Edits to a minibinder against a Mucorales YCII-related protein

The binder covered a stretch of helix and the neighbouring strand and loop residues of a YCII-related domain-containing protein from Mucorales. This surface mixed greasy leucine and methionine side chains with charged ones.

Target sequence: MNALRSIQLLNRYQSRVYSTQGKNLFLVIVHDYKDKDALQRRLNAREKHLERAKQSLHSGVIQSGGPLLDSHEGGKMVGSALVVQASSEAEVHQLIKDDPYIEGKVWEKWEIYPYKLALKADKA

Starting design, an 80-residue helical minibinder: MLSREDKERIFNAFAIAQEQLDGSRAPGESPRERLERAFELAARQSPFMSRYKDDIARFIRENPEADNLASLFQAFRARQ

At the start, binder helix 1 ran past the target's Leu39, Arg46, Leu50 and Lys54, its strand residue Leu69, and the loop carrying Asp70, Lys76 and Met77. Binder helix 4 lay against the target's Asp37, Leu39, Gln40, Leu43 and Arg46. Every structure and binding effect described here was computed, not measured. Each candidate was made from the best design so far, called the baseline, and compared with it.

1. Q18D, in helix 1, improved predicted binding. The binder's Gln18 had rested against the target's Arg46 and hydrogen-bonded to it. Asp18 stayed in contact and formed a salt bridge instead. Pairing the arginine with a full negative charge probably accounted for the gain, which came despite the loss of a hydrogen bond from binder Asn12 to the backbone of target Met77. This candidate became the baseline.

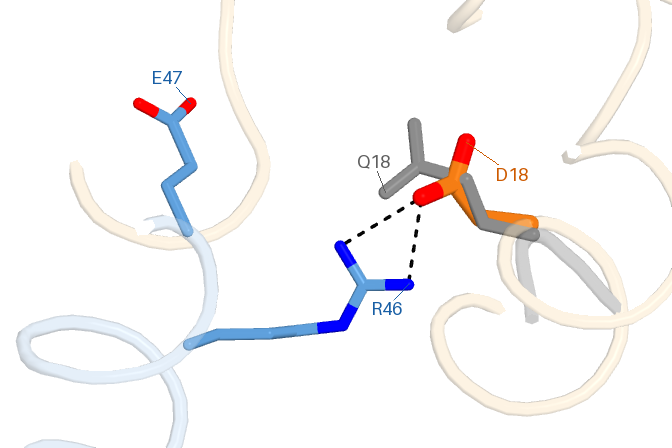
Q18D near the target's Arg46 and Glu47, with the old side chain in gray, the new one in orange and target residues in blue. In every panel, a dashed line is a polar contact in that particular model; the description keeps to bonds found in a majority of the models.

2. E5D with Q74E left predicted binding essentially unchanged. In helix 1, Glu5 had only grazed the target's Lys76, whereas Asp5 made a salt bridge with it. In helix 4, position 74 bonded to the target's Gln40 through its backbone, which either side chain allowed. Binder Ile16 lost contact with target Met77. The extra salt bridge brought no net benefit, and neither edit was kept.

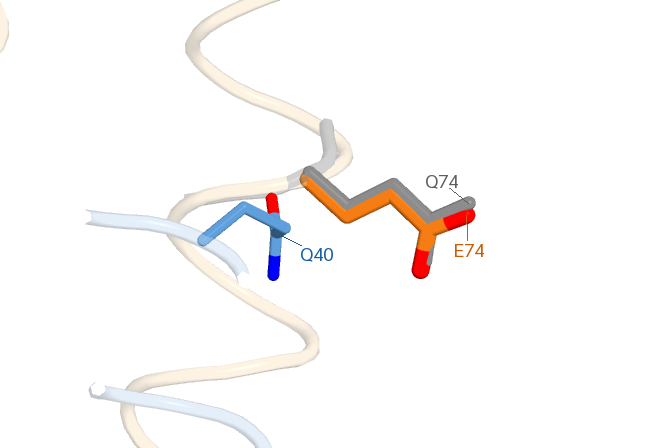
Q74E beside the target's Gln40.

3. R9E, in helix 1, decreased predicted affinity. The binder's Arg9 had formed a salt bridge with the target's Asp70, donated a hydrogen bond to the backbone of Gly74, and leaned on Gly74 and Lys76. Glu9 retained only the contact with Gly74. A carboxylate can neither pair with aspartate nor donate to a backbone carbonyl, so this loop appeared to favor a positive donor. Arg9 stayed.

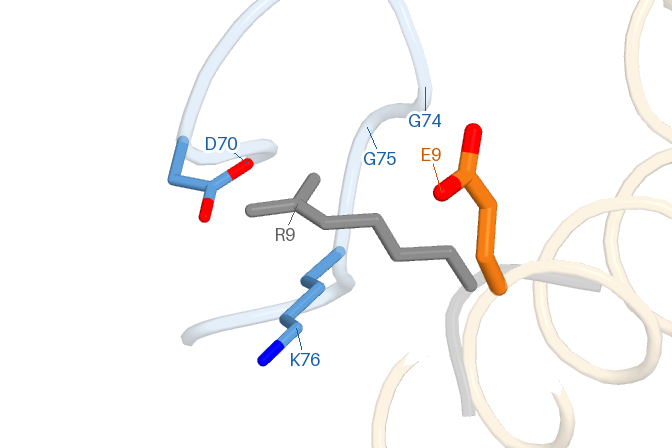
R9E with the target's Asp70, Gly74, Gly75 and Lys76.

4. The candidate carrying E19D and L69I scored level with the baseline. In helix 1, the shorter Asp19 preserved the salt bridge from Glu19 to the target's Arg46 but no longer reached Leu50. In helix 4, Ile69 sat against the target's Leu43, as leucine had. Each edit conserved charge or hydrophobicity, which may explain the tolerance. Neither was carried forward.

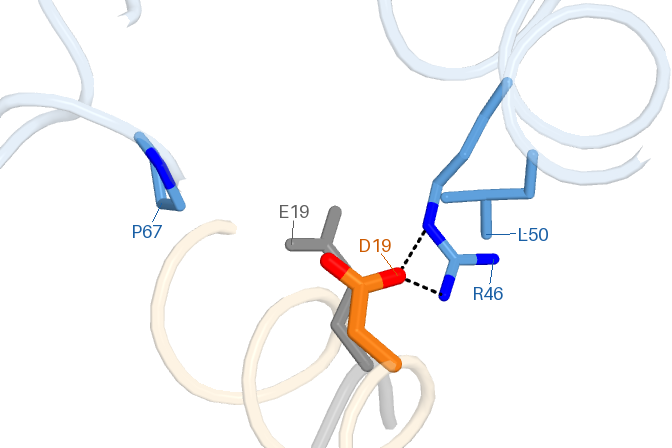
E19D with the target's Arg46, Leu50 and Pro67.

5. D18Q together with R77D reduced predicted binding sharply. Gln18 returned the salt bridge with the target's Arg46 to a plain hydrogen bond. In helix 4, Arg77 had paired with the target's Asp37 and hydrogen-bonded to the backbone of Lys36, despite lying near that lysine's positive charge. Asp77 made no lasting contact. Undoing the first candidate's gain presumably cost something, as may placing an acid near Asp37, but R77D was not tested alone. Both edits were dropped.

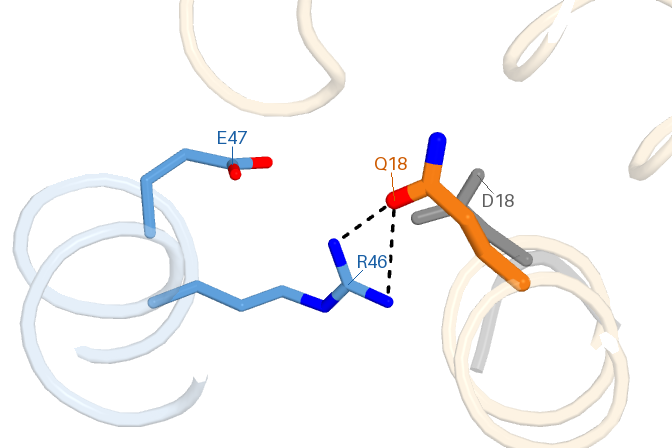
D18Q near the target's Arg46 and Glu47.

6. R4D, near the start of helix 1, was predicted to be harmless. The binder's Arg4 had lain against the target's Lys36, while Asp4 had no stable partner. Elsewhere, binder Asn12 exchanged packing on target Met77 for a hydrogen bond to its backbone, and the backbone of binder Ala15 lost its bond to target Arg46. Tolerance of a charge reversal suggested that position 4 contributed little. The baseline stood.

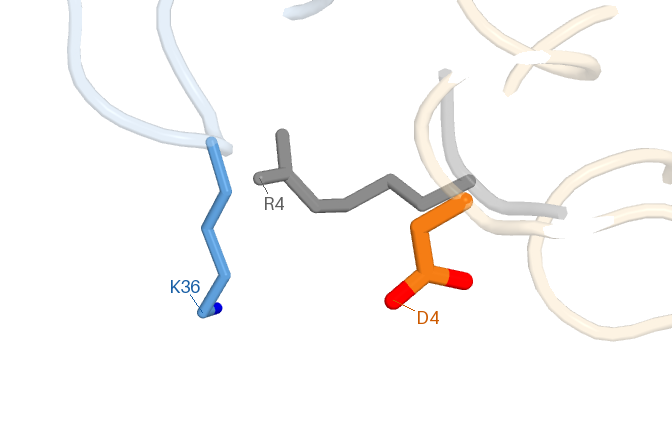
R4D beside the target's Lys36.

7. With F73M, in helix 4, the design was less likely to bind, by the model. Met73 touched the same target residues as Phe73: Leu39, Gln40 and Leu43. Helix 1 gained some contacts, but its Glu8 lost both target Leu39 and a salt bridge with Lys76. A flexible chain may have filled the leucine patch less well than a flat ring, although the contacts at position 73 did not show this. The edit was discarded.

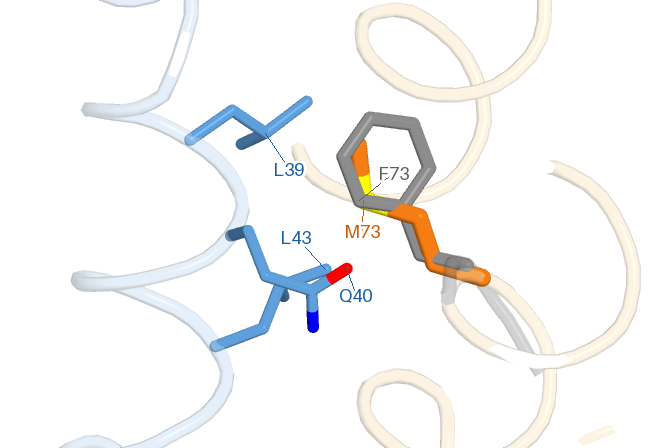
F73M against the target's Leu39, Gln40 and Leu43.

8. Predicted affinity decreased with R77Q. The binder's Gln77 found a hydrogen bond to the target's Gln40 but gave up the arginine's salt bridge with Asp37 and its bond to the Lys36 backbone. Removing the positive charge near Lys36 did not compensate, which suggested that the arginine's attractions outweighed that repulsion. Arg77 was retained.

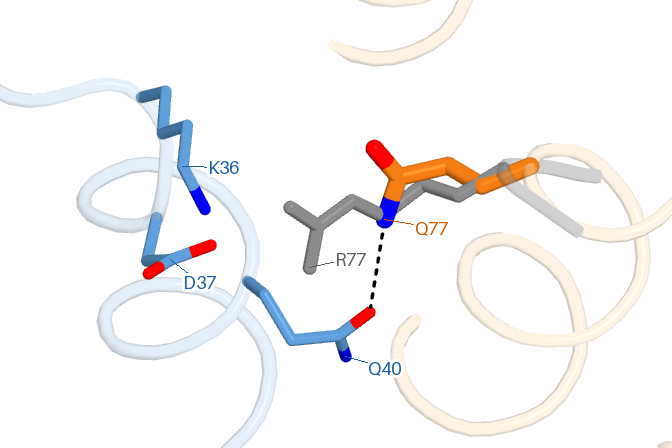
R77Q with the target's Lys36, Asp37 and Gln40.

9. N12T and F73H together made no appreciable difference to predicted binding. In helix 1, Thr12 kept the asparagine's contacts with the target's Lys76 and Met77, added Gly75, and hydrogen-bonded to the Met77 backbone. His73 covered the same patch as phenylalanine and added a hydrogen bond to target Gln40. Binder Ile16, meanwhile, lost target Met77. The cost of burying a more polar ring might have offset the new bonds, but the two effects could not be separated. Neither edit was adopted.

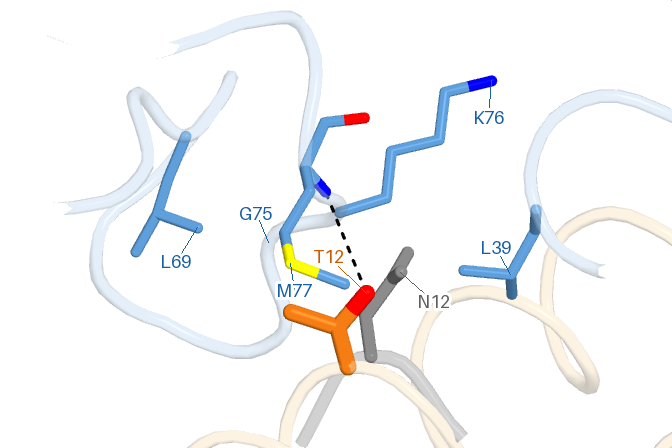
N12T among the target's Leu39, Leu69, Gly75, Lys76 and Met77.

10. A70R, in helix 4, scored far below the baseline. The binder's Ala70 had sat against the target's Leu43, its backbone hydrogen-bonded to Gln40. Arg70 touched Leu43 and Asn44, but the backbone bond disappeared. Such a bond requires close approach, and the long side chain probably held the two helices apart. Alanine remained.

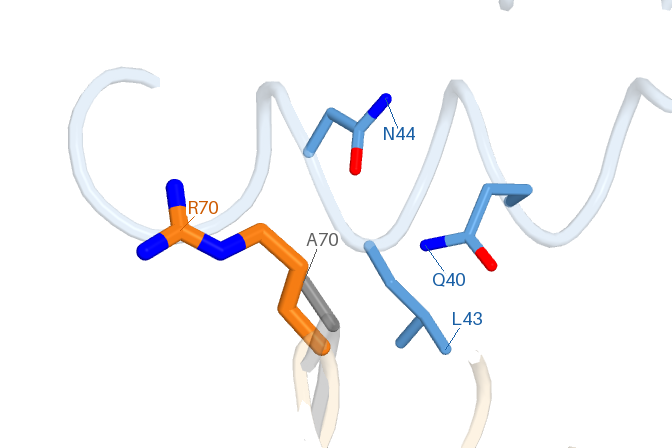
A70R facing the target's Gln40, Leu43 and Asn44.

11. R77Y brought a large decrease in predicted affinity. The binder's Tyr77 held no consistent contact with the target, so the links to Asp37 and the Lys36 backbone were lost. The backbone bond from binder Ala15 to target Arg46 went too. Unlike glutamine, tyrosine found no substitute partner, which may be why it fared worse. The edit was rejected.

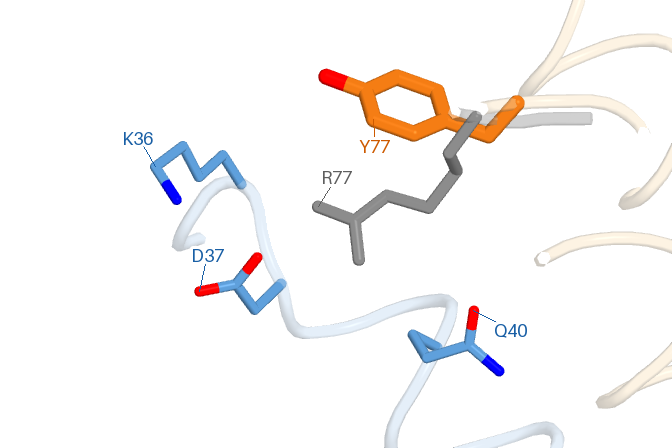
R77Y near the target's Lys36, Asp37 and Gln40.

12. A70M was predicted to be very harmful. Alanine had fitted against the target's Gln40 and Leu43, but with methionine the binder could not be placed reliably, leaving no new contacts to interpret. Since a neutral side chain had now fared badly alongside a charged one, bulk was the likelier problem at position 70. The baseline was unaltered.

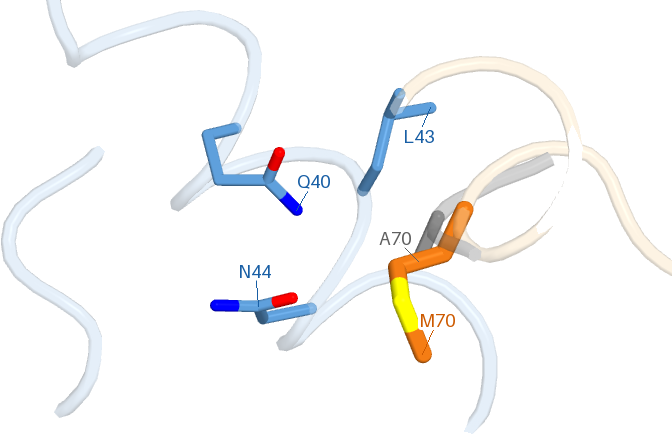
A70M with the target's Gln40, Leu43 and Asn44.

13. N12S combined with F73Y increased predicted affinity. Ser12 still touched the target's Lys76 and Met77 and also hydrogen-bonded to the Met77 backbone. Tyr73 kept an aromatic ring on target Leu39, Gln40 and Leu43. Elsewhere, binder Glu5 gained a salt bridge with target Lys76, and binder Ile16 reached target Pro67. A smaller residue at position 12 may have let helix 1 settle closer, but neither edit was tested alone, so the credit belonged to the pair. Both joined Q18D in the new baseline.

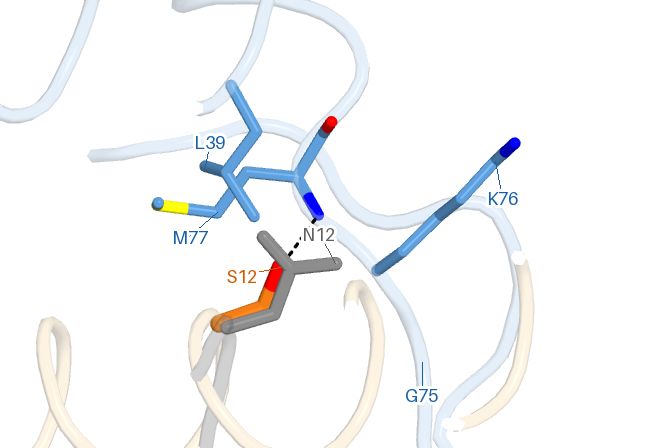
N12S among the target's Leu39, Gly75, Lys76 and Met77.

14. Predicted binding was about the same after I16V, in helix 1. The binder's Ile16 had touched the target's Pro67, Leu69 and Met77, whereas the smaller Val16 reached only Met77. Binder Ala15 now met target Met77, and binder Glu19 leaned on target Arg46, perhaps making up for the missing methyl group. Isoleucine was left in place.

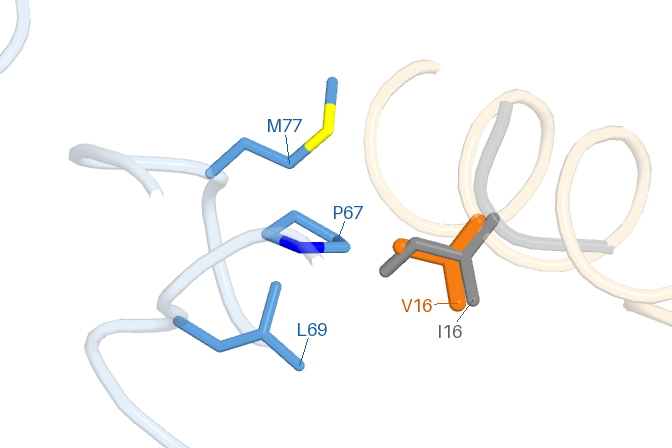
I16V with the target's Pro67, Leu69 and Met77.

15. E19D, this time alone, scored on a par with the baseline. The binder's Asp19 again kept the salt bridge to the target's Arg46 and lost Leu50. The salt bridge from binder Glu5 to target Lys76 also vanished, as did the backbone bond from binder Ala15 to Arg46. Either acid seemed to serve, implying that the Leu50 contact mattered little. Glu19 stayed.

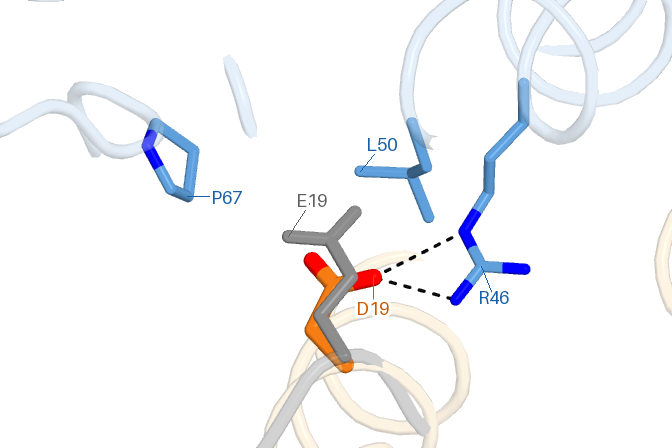
E19D beside the target's Arg46, Leu50 and Pro67.

16. Pairing E19S with A70L reduced predicted binding. Ser19 offered the target's Arg46 a hydrogen bond in place of a salt bridge and did not reach Leu50. Leu70 touched target Leu43 and Asn44, as alanine did in this baseline, but the backbones of binder residues 70 and 74 both lost their bonds to target Gln40. Crowding would fit the earlier results at position 70, though this decline was smaller and the lost charge could also have contributed. Neither edit was kept.

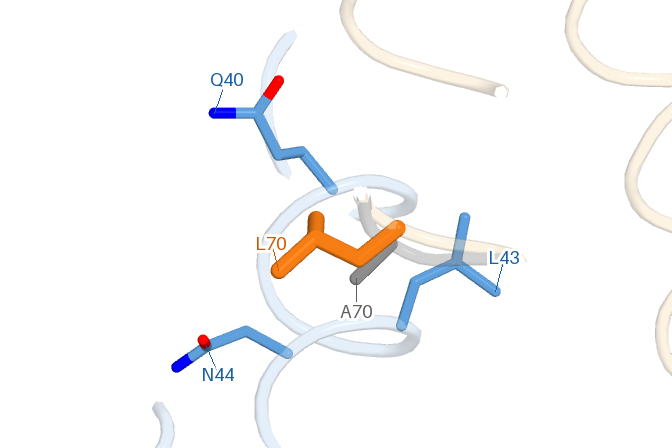
A70L facing the target's Gln40, Leu43 and Asn44.

17. On its own, L69I left predicted affinity unchanged. In this baseline the binder's Leu69 only brushed the target's Leu43 and Arg46, while Ile69 rested more fully on Leu43. Binder Ala15 gained contact with target Arg46, and binder Arg25 came near the like-charged target Lys54. These shifts yielded no net gain, and the edit was not retained.

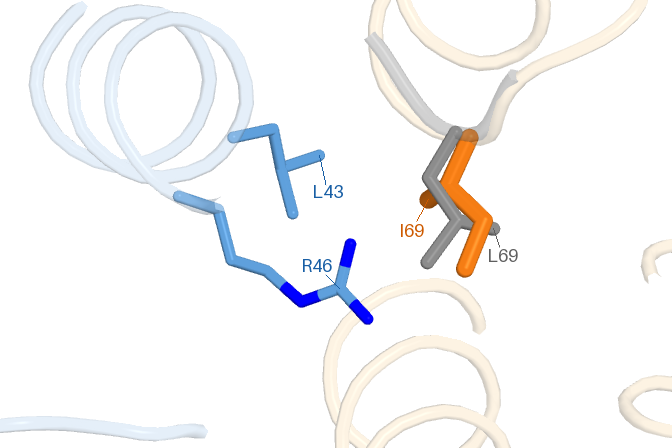
L69I beside the target's Leu43 and Arg46.

The best design overall was candidate 13, carrying N12S, Q18D and F73Y. Its predicted binding was greatly improved over the start, and its interface was modelled with confidence.

Final sequence: MLSREDKERIFSAFAIADEQLDGSRAPGESPRERLERAFELAARQSPFMSRYKDDIARFIRENPEADNLASLYQAFRARQ

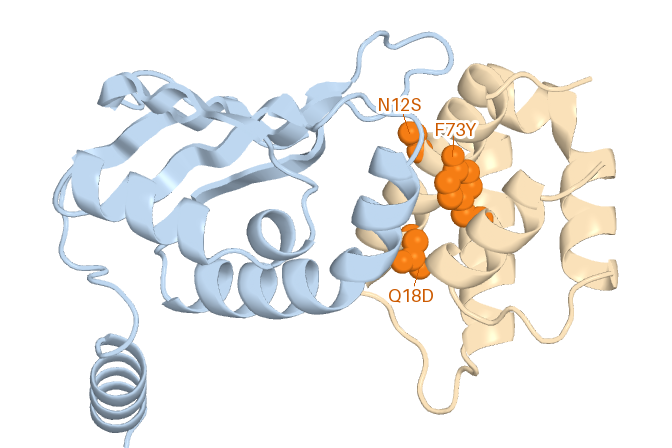
The final complex, with the target in pale blue, the binder in pale orange and the side chains that differ from the start as orange spheres.

For this target, the predictions favored complementary charges around closely fitted hydrophobic contacts. On binder helix 1, they favored arginine at position 9 for the target's Asp70 and Gly74 backbone, and aspartate at 18, alongside either acid at 19, for the target's Arg46. Serine at 12, bonded to the target's Met77 backbone, was favored in combination with tyrosine at 73.

On binder helix 4, they favored an aromatic ring at 73 over the target's Leu39 and Leu43, a small alanine at 70 that let the backbone approach Gln40, and arginine at 77 for Asp37. Binder position 4 tolerated a charge reversal, and positions 16 and 69 accepted similar branched hydrophobic residues. The changes to avoid, by the model, were bulk at 70, methionine at 73, an acid at 9, and loss of the charge at 18 or 77.